The starting design was a 120-residue nanobody modelled against a DUF937 domain-containing protein from Dokdonella, on a site formed by helices and loops. Every structure and binding outcome described here was computed, and none was measured.

Target sequence: MALLEDILNRYLGGAAGANSAAEDFSHVAQNVPPDVLSKGIGAAFGSNATPDVGQMVAQTFANATPEQRAALLNHLAEMLGPNAGAVLGGLLGQGGAVGSVTADQAQQVDPQQVQVAVTQAQRHDPGIVDGLSDFYAQHSGLIKTLGGAALTIALAKISQHMKTA

Starting nanobody: QVQLQESGGGLVQAGGSLRLSCAASGSTDNIYAMGWYRQAPGKEREQVAGIFDGGKTNYADSVKGRFTISRDNDTVYLQMNSLKPEDTAVYYCAAHPGYSGGYRNRPVYWGQGTQVTVSS

Here is the predicted structure of the unmutated complex.
């Protein structure tokens, strides 16, 4: 508790000088509720200081386990619903049915294909960013691969939320 | 309930400029992104530009460098420069509520649209 508050206080008001953002994020992610964590991750995705959402997701996908890759692709398909086939196309694997990507199938997917798919999904429905944030709240180790700017923004948002709650 | 009011459309010569405005009112607390879409006759509606609550913007490739989206509180603007006849369409403002676990049941809010016509 005291350590968590000390970390969050460093990020209150914009996070200047936060050189240990990855370590701080790991600690915070283990100690805050998932919905609070999701809000922070969402702020990182929507900030003008971070890369395009598709690029960010592709980077995390490249570093994900086969099981995490499958989980992400299935989560995308669920968010898109009837549009999943049109947007995700070949990422869904053989058989045509949405929502059944296996770890083996997901391992065959090039991260650049994920970048394209997420970009198209975002153009169709920007709301997928909120759903992706929920996914990463359950897979918070993946977000660390996005680097200090994204993590600092996430930590600042979490700190602001915790203060005003 | 979110209401969207567009303005600023009209007729302009190729190479000219227009600025569209969209004022959002009502229960705007849960709006995490706003944007502009357009639909030309016989074509599907396409995103032109979007802006997230945190300021991140995105643009269709066909308008990059010519159009700029910006936001002031609950009003979103689209500055359209170097207009071409292919930009002719009805332009719609949209507001996207946050995901709350019932993703597919969440409505996107749309304005009624404003006509932009670019003559050659």
């Amino acid at each position: 508790m005291a350590l968590l508050e000390d970390i969050l206080n460093r990020y209150l008001g914009g996070a200047a000088g936060a050189n240990s953002a990855a370590e701080d994020f790991s600690h915070v992610a283990q100690n805050v509720p998932p919905d609070v964590l999701s809000k922070g991750i969402g702020a990182a995705f929507g900030s003008n200081a971070t890369p395009d959402v598709g690029q960010m997701v592709a980077q995390t996908f490249a570093n994900a386990t086969p099981e995490q890759r499958a989980a992400l692709l299935n989560h995308l398909a669920e968010m898109l619903g009837p549009n999943a086939g049109a947007v995700l196309g070949g990422l869904l694997g053989q058989g045509g049915a949405v929502g059944s990507v296996t770890a083996d199938q997901a391992q065959q997917v090039d991260p650049q294909q994920v970048q394209v798919a997420v970009t198209q999904a975002q153009r169709h429905d920007p709301g997928i960013v909120d759903g992706l944030s929920d996914f990463y709240a359950q897979h918070s180790g993946l977000i660390k691969t996005l680097g200090g700017a994204a993590l600092t923004i996430a930590l600042a948002k979490i700190s602001q939320h915790m203060k005003t709650a | 309930q979110v209401q969207l009011q567009e303005s600023g459309g009209g007729l302009v010569q190729a190479g000219g400029s227009l600025r569209l405005s969209c004022a959002a009112s009502g229960s705007t607390d849960n709006i995490y992104a706003m944007g502009w879409y357009r639909q030309a006759p016989g074509k599907e509606r396409e995103q032109v530009a979007g802006i997230f609550d945190g300021g991140k913007t995105n643009y269709a490739d066909s308008v990059k460098g010519r159009f700029t989206i910006s936001r002031d509180n609950d009003t979103v603007y689209l500055q359209m420069n170097s207009l071409k006849p292919e930009d002719t369409a009805v332009y719609y403002c949209a507001a996207h509520p946050g995901y709350s676990g019932g993703y597919r049941n969440r409505p996107v809010y749309w304005g009624q649209g404003t006509q932009v016509t670019v003559s050659s």

Numbering is sequential along each chain, rather than following an antibody scheme. In the binder's CDR2, Lys56 hydrogen-bonded to the target between Phe45 and Pro51, while Phe52 rested on target Gly46 and Val129. Tyr32 of CDR1 and His96 of CDR3 met target Pro126. Further along CDR3, Tyr99 lay against target Asp130, Gly131 and Asp134, and Tyr103 against target Met79. Framework Asp61 formed a salt bridge with target Arg123.

Each candidate was built on and compared with the baseline, the best design so far.

## Candidate 1: G98F and R106N

When it came to G98F with R106N, predicted binding stayed about where it was. In CDR3, Phe98 reached target Lys39 and Asp130, and Asn106 traded a glancing contact with target Asp125 for a hydrogen bond to Asp130. Binder Tyr99, however, lost its packing on that aspartate, so gains and losses may have cancelled. Neither replacement was kept.

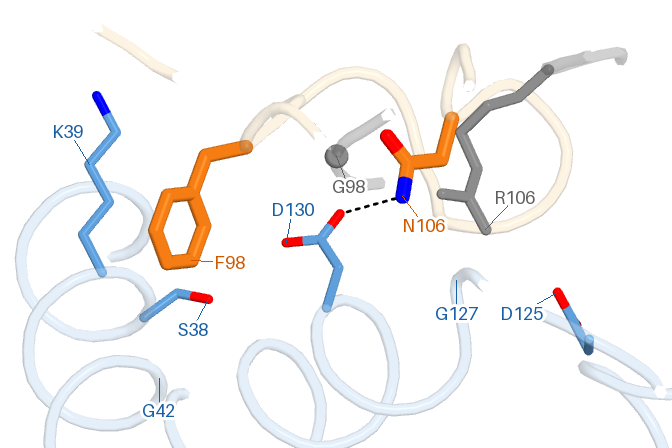
G98F and R106N, with old side chains gray, new ones orange, and target residues including Lys39, Asp125 and Asp130 blue. Here and below, any dashes link polar atoms that lie close in one sampled model; only those that persist from model to model count as bonds in the text.

## Candidate 2: T28I

T28I improved predicted binding and entered the baseline. Neither side chain at this CDR1 position steadily touched the target, suggesting an indirect effect. Binder Tyr32 moved its hydrogen bond from the backbone of target Pro126 to that of Gly42, while binder Ala33 and Phe52 gained packing on target Pro126 and Val53, respectively.

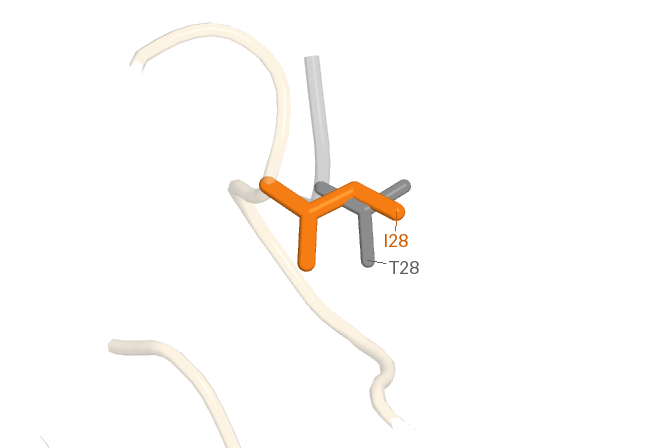
T28I, with no target residue near enough to draw.

## Candidate 3: K56N, N58Y and G101N

All told, the K56N, N58Y and G101N variant was predicted to bind far more weakly and was dropped. It could not be reliably placed on the target. Binder Asn58 and Gly101 had made only marginal contacts, whereas Lys56 had hydrogen-bonded to the backbone of target Phe45, Thr50 and Pro51. A shorter, neutral asparagine probably could not do likewise, though this candidate did not isolate it.

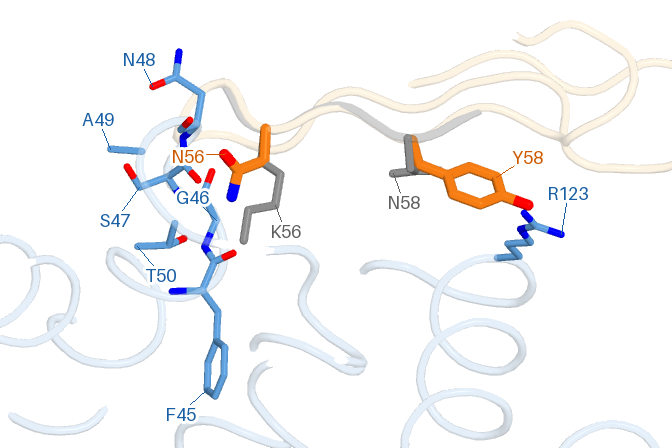
K56N and N58Y overlaid on the baseline pose, near target Phe45 to Thr50 and Arg123.

## Candidate 4: P97E

When P97E was introduced, predicted binding weakened, so proline stayed. In CDR3, Pro97 had only grazed target Gly127, and glutamate found no lasting partner. Contacts appeared in CDR2, including a salt bridge from Asp53 to target Lys157, but binder Tyr32 and Ala33 lost contacts. Proline's rigid ring may have helped set how the loops sat.

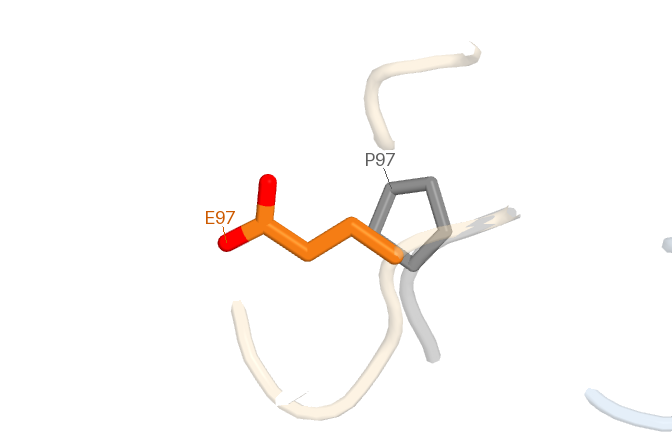
P97E, with the earlier binder overlaid on the new pose and no target residue near enough to draw.

## Candidate 5: Y32F, K56Y and P97F

Adding Y32F, K56Y and P97F was expected to make binding much weaker, and all were discarded. No dependable complex emerged. The binder had given up the Tyr32 hydroxyl that bonded to target Gly42, the Lys56 amine and the Pro97 ring, and their effects could not be separated.

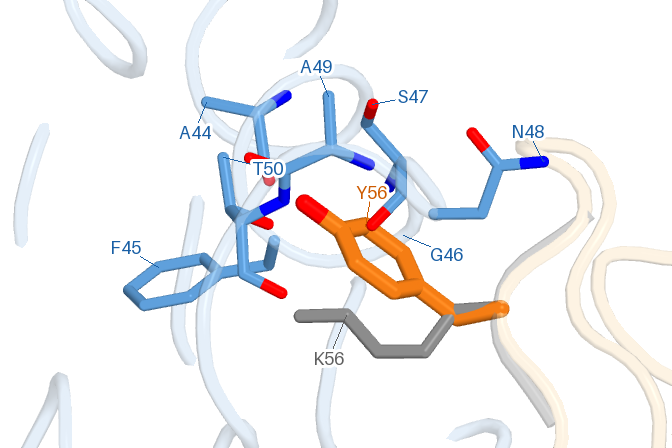
K56Y overlaid on the baseline pose, beside target Ala44 to Thr50.

## Candidate 6: K56R

As for K56R alone, predicted binding got far worse, leaving the binder's placement uncertain. Arginine preserved the positive charge, so charge was evidently not enough. Lysine's compact amine likely fitted among the target's backbone carbonyls in a way that a broad, flat guanidinium group could not. Lys56 stayed.

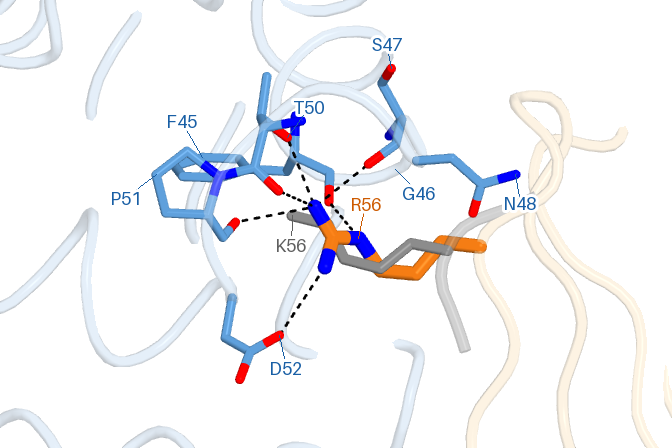
K56R beside target Phe45, Gly46, Thr50 and Pro51.

## Candidate 7: F52I

F52I strengthened predicted binding and was carried forward. Isoleucine kept the packing on target Gly46 and Val129 but gave up Val53 and Pro126. Nearby, binder Gly55 gained a backbone-to-backbone hydrogen bond with target Gly46, although binder Tyr32 and Tyr99 lost hydrogen bonds. The smaller side chain may have let CDR2 settle closer.

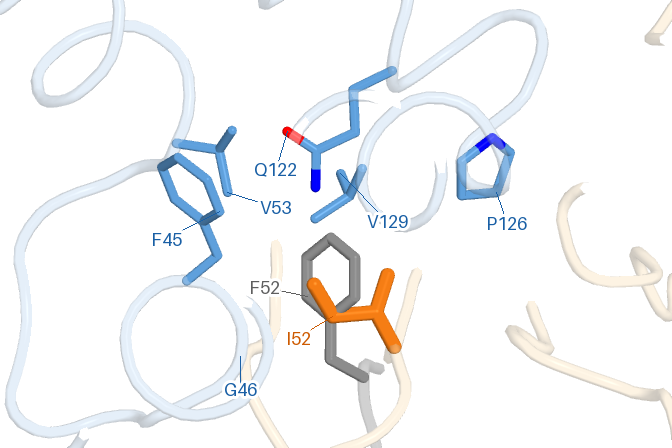
F52I among target Gly46, Val53, Pro126 and Val129.

## Candidate 8: Y103F and R104K

Overall, the Y103F and R104K variant was predicted to bind more strongly and became the baseline. In CDR3, Phe103 still lay against target Met79 but lacked tyrosine's packing on target Ile128 and hydrogen bond to Gly127. Binder position 104 had no stable contact before or after. These contacts did not explain the gain.

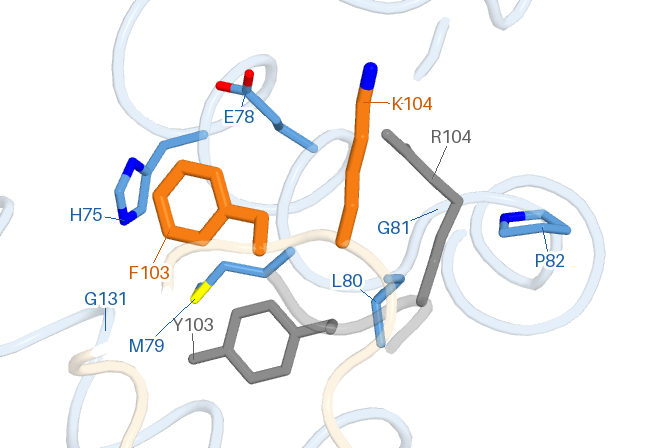
Y103F and R104K near target Glu78, Met79 and Gly131.

## Candidate 9: Y32H and K56R

Once Y32H and K56R were introduced, predicted binding fell sharply, with no trustworthy bound arrangement, and both were rejected. Binder Tyr32 had covered target Val129 and Asp130. Because K56R had been so damaging alone, little could be learned about histidine.

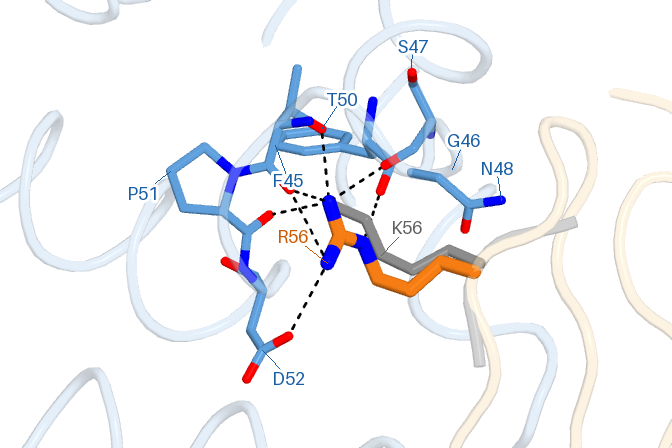
K56R with target Phe45 to Asn48 and Thr50 to Asp52.

## Candidate 10: I52L

Putting I52L into the binder was expected to make binding weaker, so Ile52 remained. Leucine touched the same target residues, Gly46 and Val129, and the binder's Lys56 backbone even gained a hydrogen bond to target Asn48. The contacts left the loss unexplained, though isoleucine's branching near the backbone may have fitted better than either leucine or phenylalanine.

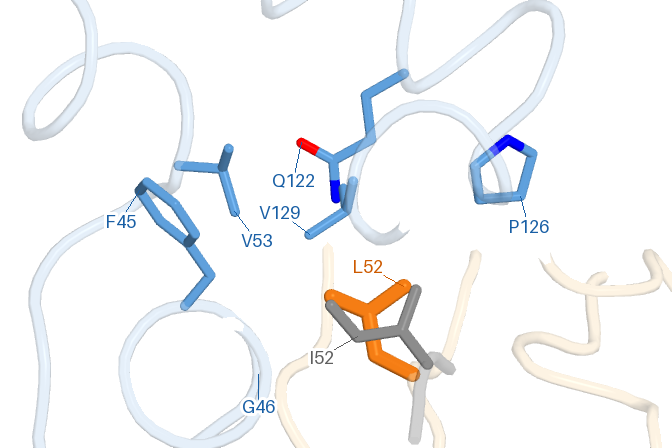
I52L near target Phe45, Gly46 and Val129.

## Candidate 11: Y99M, F103R and P107R

When it came to Y99M, F103R and P107R, predicted binding got better, and all joined the baseline. Met99 retained tyrosine's packing on target Met79, Gly127 and Ile128, exchanged Gly131 for Asp125, and lost the hydrogen bond to Met79. Binder Arg103 gave up phenylalanine's contact with target Met79, and position 107 remained without a steady partner. Flexible methionine plausibly suited this partly hydrophobic patch, but no replacement could be credited alone.

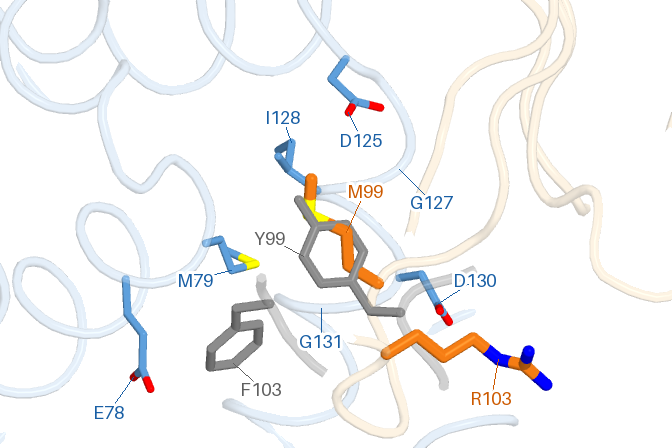
Y99M and F103R near target Met79, Asp125, Gly127 and Ile128.

## Candidate 12: H96N, S100R and R106K

H96N, S100R and R106K together greatly weakened predicted binding and were dropped. Binder Arg100 gained a salt bridge to target Asp130, but lay against the target's like-charged Lys39. Binder Asn96 kept a hydrogen bond to target Asp125 while losing histidine's packing on Pro126, and binder Lys106 lost arginine's salt bridge to Asp125. Those losses may have outweighed the new bridge.

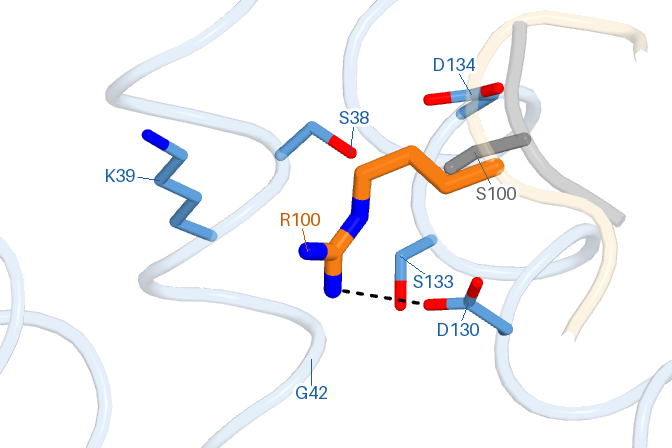
S100R near target Lys39, Asp130 and Asp134.

## Candidate 13: P97Q

All told, the P97Q variant was predicted to bind far more weakly, with no convincing placement, and was set aside. Proline's faint contact with target Gly127 could hardly account for this. As with P97E, a role in shaping CDR3 seemed likelier.

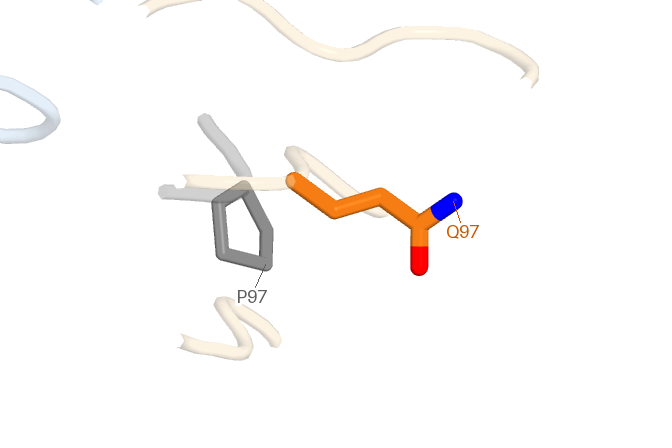
P97Q overlaid on the baseline pose, with no target residue near enough to draw.

## Candidate 14: S100F

With S100F introduced, modelled binding weakened, and serine was retained. Phenylalanine spread over target Asp35, Ser38, Lys39 and Asp134 but lost serine's side-chain hydrogen bond to target Asp130. Covering such polar groups with a hydrophobic ring probably cost more than the packing returned.

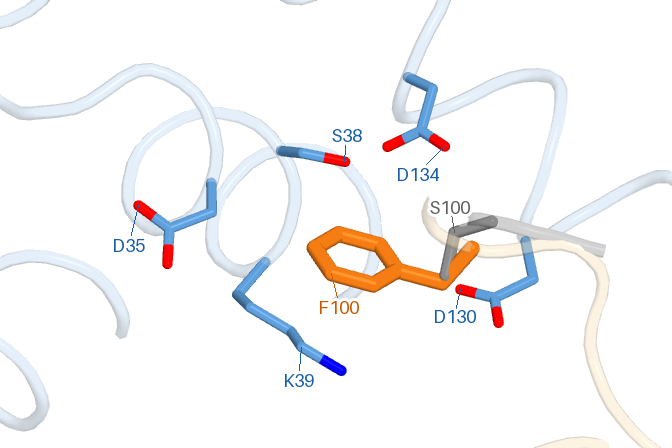
S100F with target Asp35, Ser38, Lys39, Asp130 and Asp134.

## Candidate 15: G101I and V108Y

Adding G101I and V108Y was expected to make binding much weaker, and neither was kept. Binder Tyr108 hydrogen-bonded to target Asp125, which valine had only brushed, while binder His96 and Met99 lost contacts with that aspartate. Tyrosine may have displaced them. Alternatively, Ile101, which like glycine had no steady target contact, may have restricted CDR3.

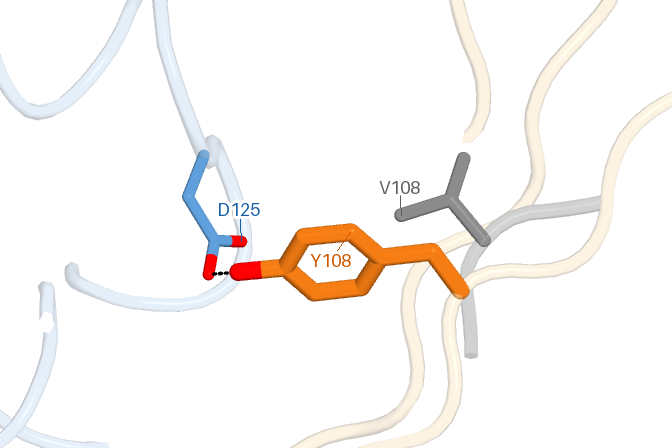
V108Y beside target Asp125.

## Candidate 16: G54L, K56P and G101N

As for G54L, K56P and G101N, predicted binding got far worse, and the baseline stood. No reliable complex was obtained. Binder Gly54 had skimmed target Gly46 and Ser47, and Gly101 had lacked a partner. Proline has neither lysine's amine nor a backbone NH, making K56P a likely but unproven cause.

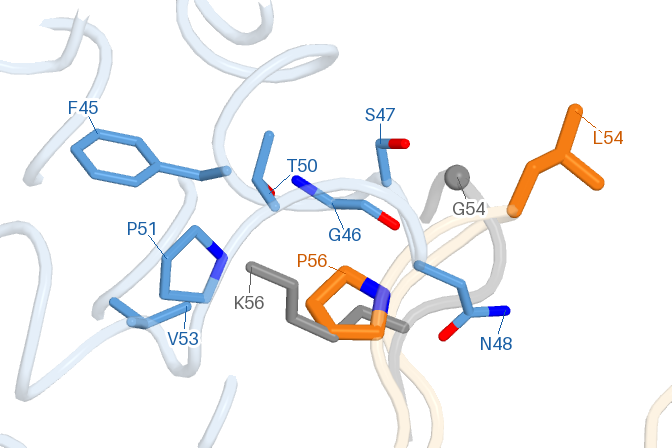
K56P and G54L overlaid on the baseline pose, near target Phe45, Gly46, Ser47 and Thr50.

## Candidate 17: S100V

S100V had essentially no effect on predicted binding and was not adopted. Valine kept the backbone hydrogen bond to target Asp130 and replaced serine's side-chain bond with packing. The hydroxyl thus seemed dispensable, pointing to bulk as phenylalanine's problem.

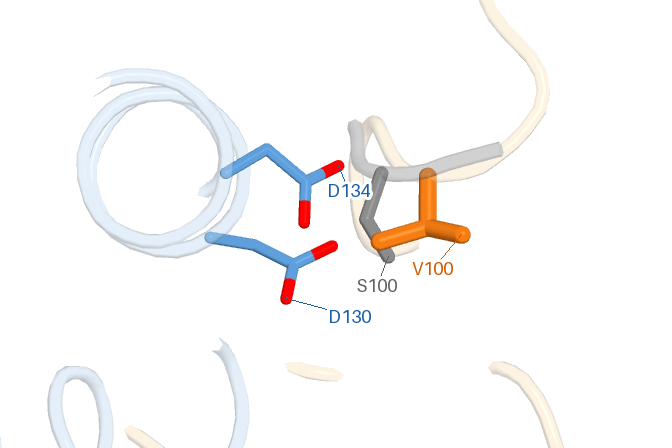
S100V beside target Asp130 and Asp134.

## The resulting design

The best design was candidate 11, carrying T28I, F52I, Y99M, Y103R (by way of phenylalanine), R104K and P107R. It was predicted to bind far better than the start, with a confidently modelled interface.

Final sequence: QVQLQESGGGLVQAGGSLRLSCAASGSIDNIYAMGWYRQAPGKEREQVAGIIDGGKTNYADSVKGRFTISRDNDTVYLQMNSLKPEDTAVYYCAAHPGMSGGRKNRRVYWGQGTQVTVSS

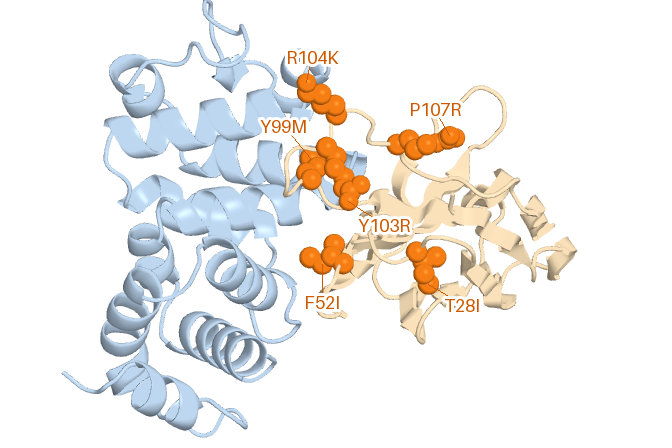
The final complex, with the target pale blue, the binder pale orange and side chains that differ from the start as orange spheres.

The predictions favored lysine at binder position 56, bonding to the target backbone at Phe45, Thr50 and Pro51, and isoleucine at 52, against target Gly46 and Val129. In CDR3 they favored proline at 97 and a small residue at 100, whose backbone bonded to target Asp130. Isoleucine at 28 appeared to help indirectly.

Other contacts in the favored design were never tested singly. Binder Met99 covered target Met79 and Ile128, binder His96 and Arg106 offered a hydrogen bond and a positive charge to target Asp125, binder Tyr32 lay on target Val129 and Asp130, and framework Tyr37 and Asp61 held target Arg123.

The predictions disfavored replacing binder Lys56, even with arginine, removing Pro97, or putting a bulky residue at 100. More tentatively, they also disfavored disturbing the partners of target Asp125, even in exchange for new contacts.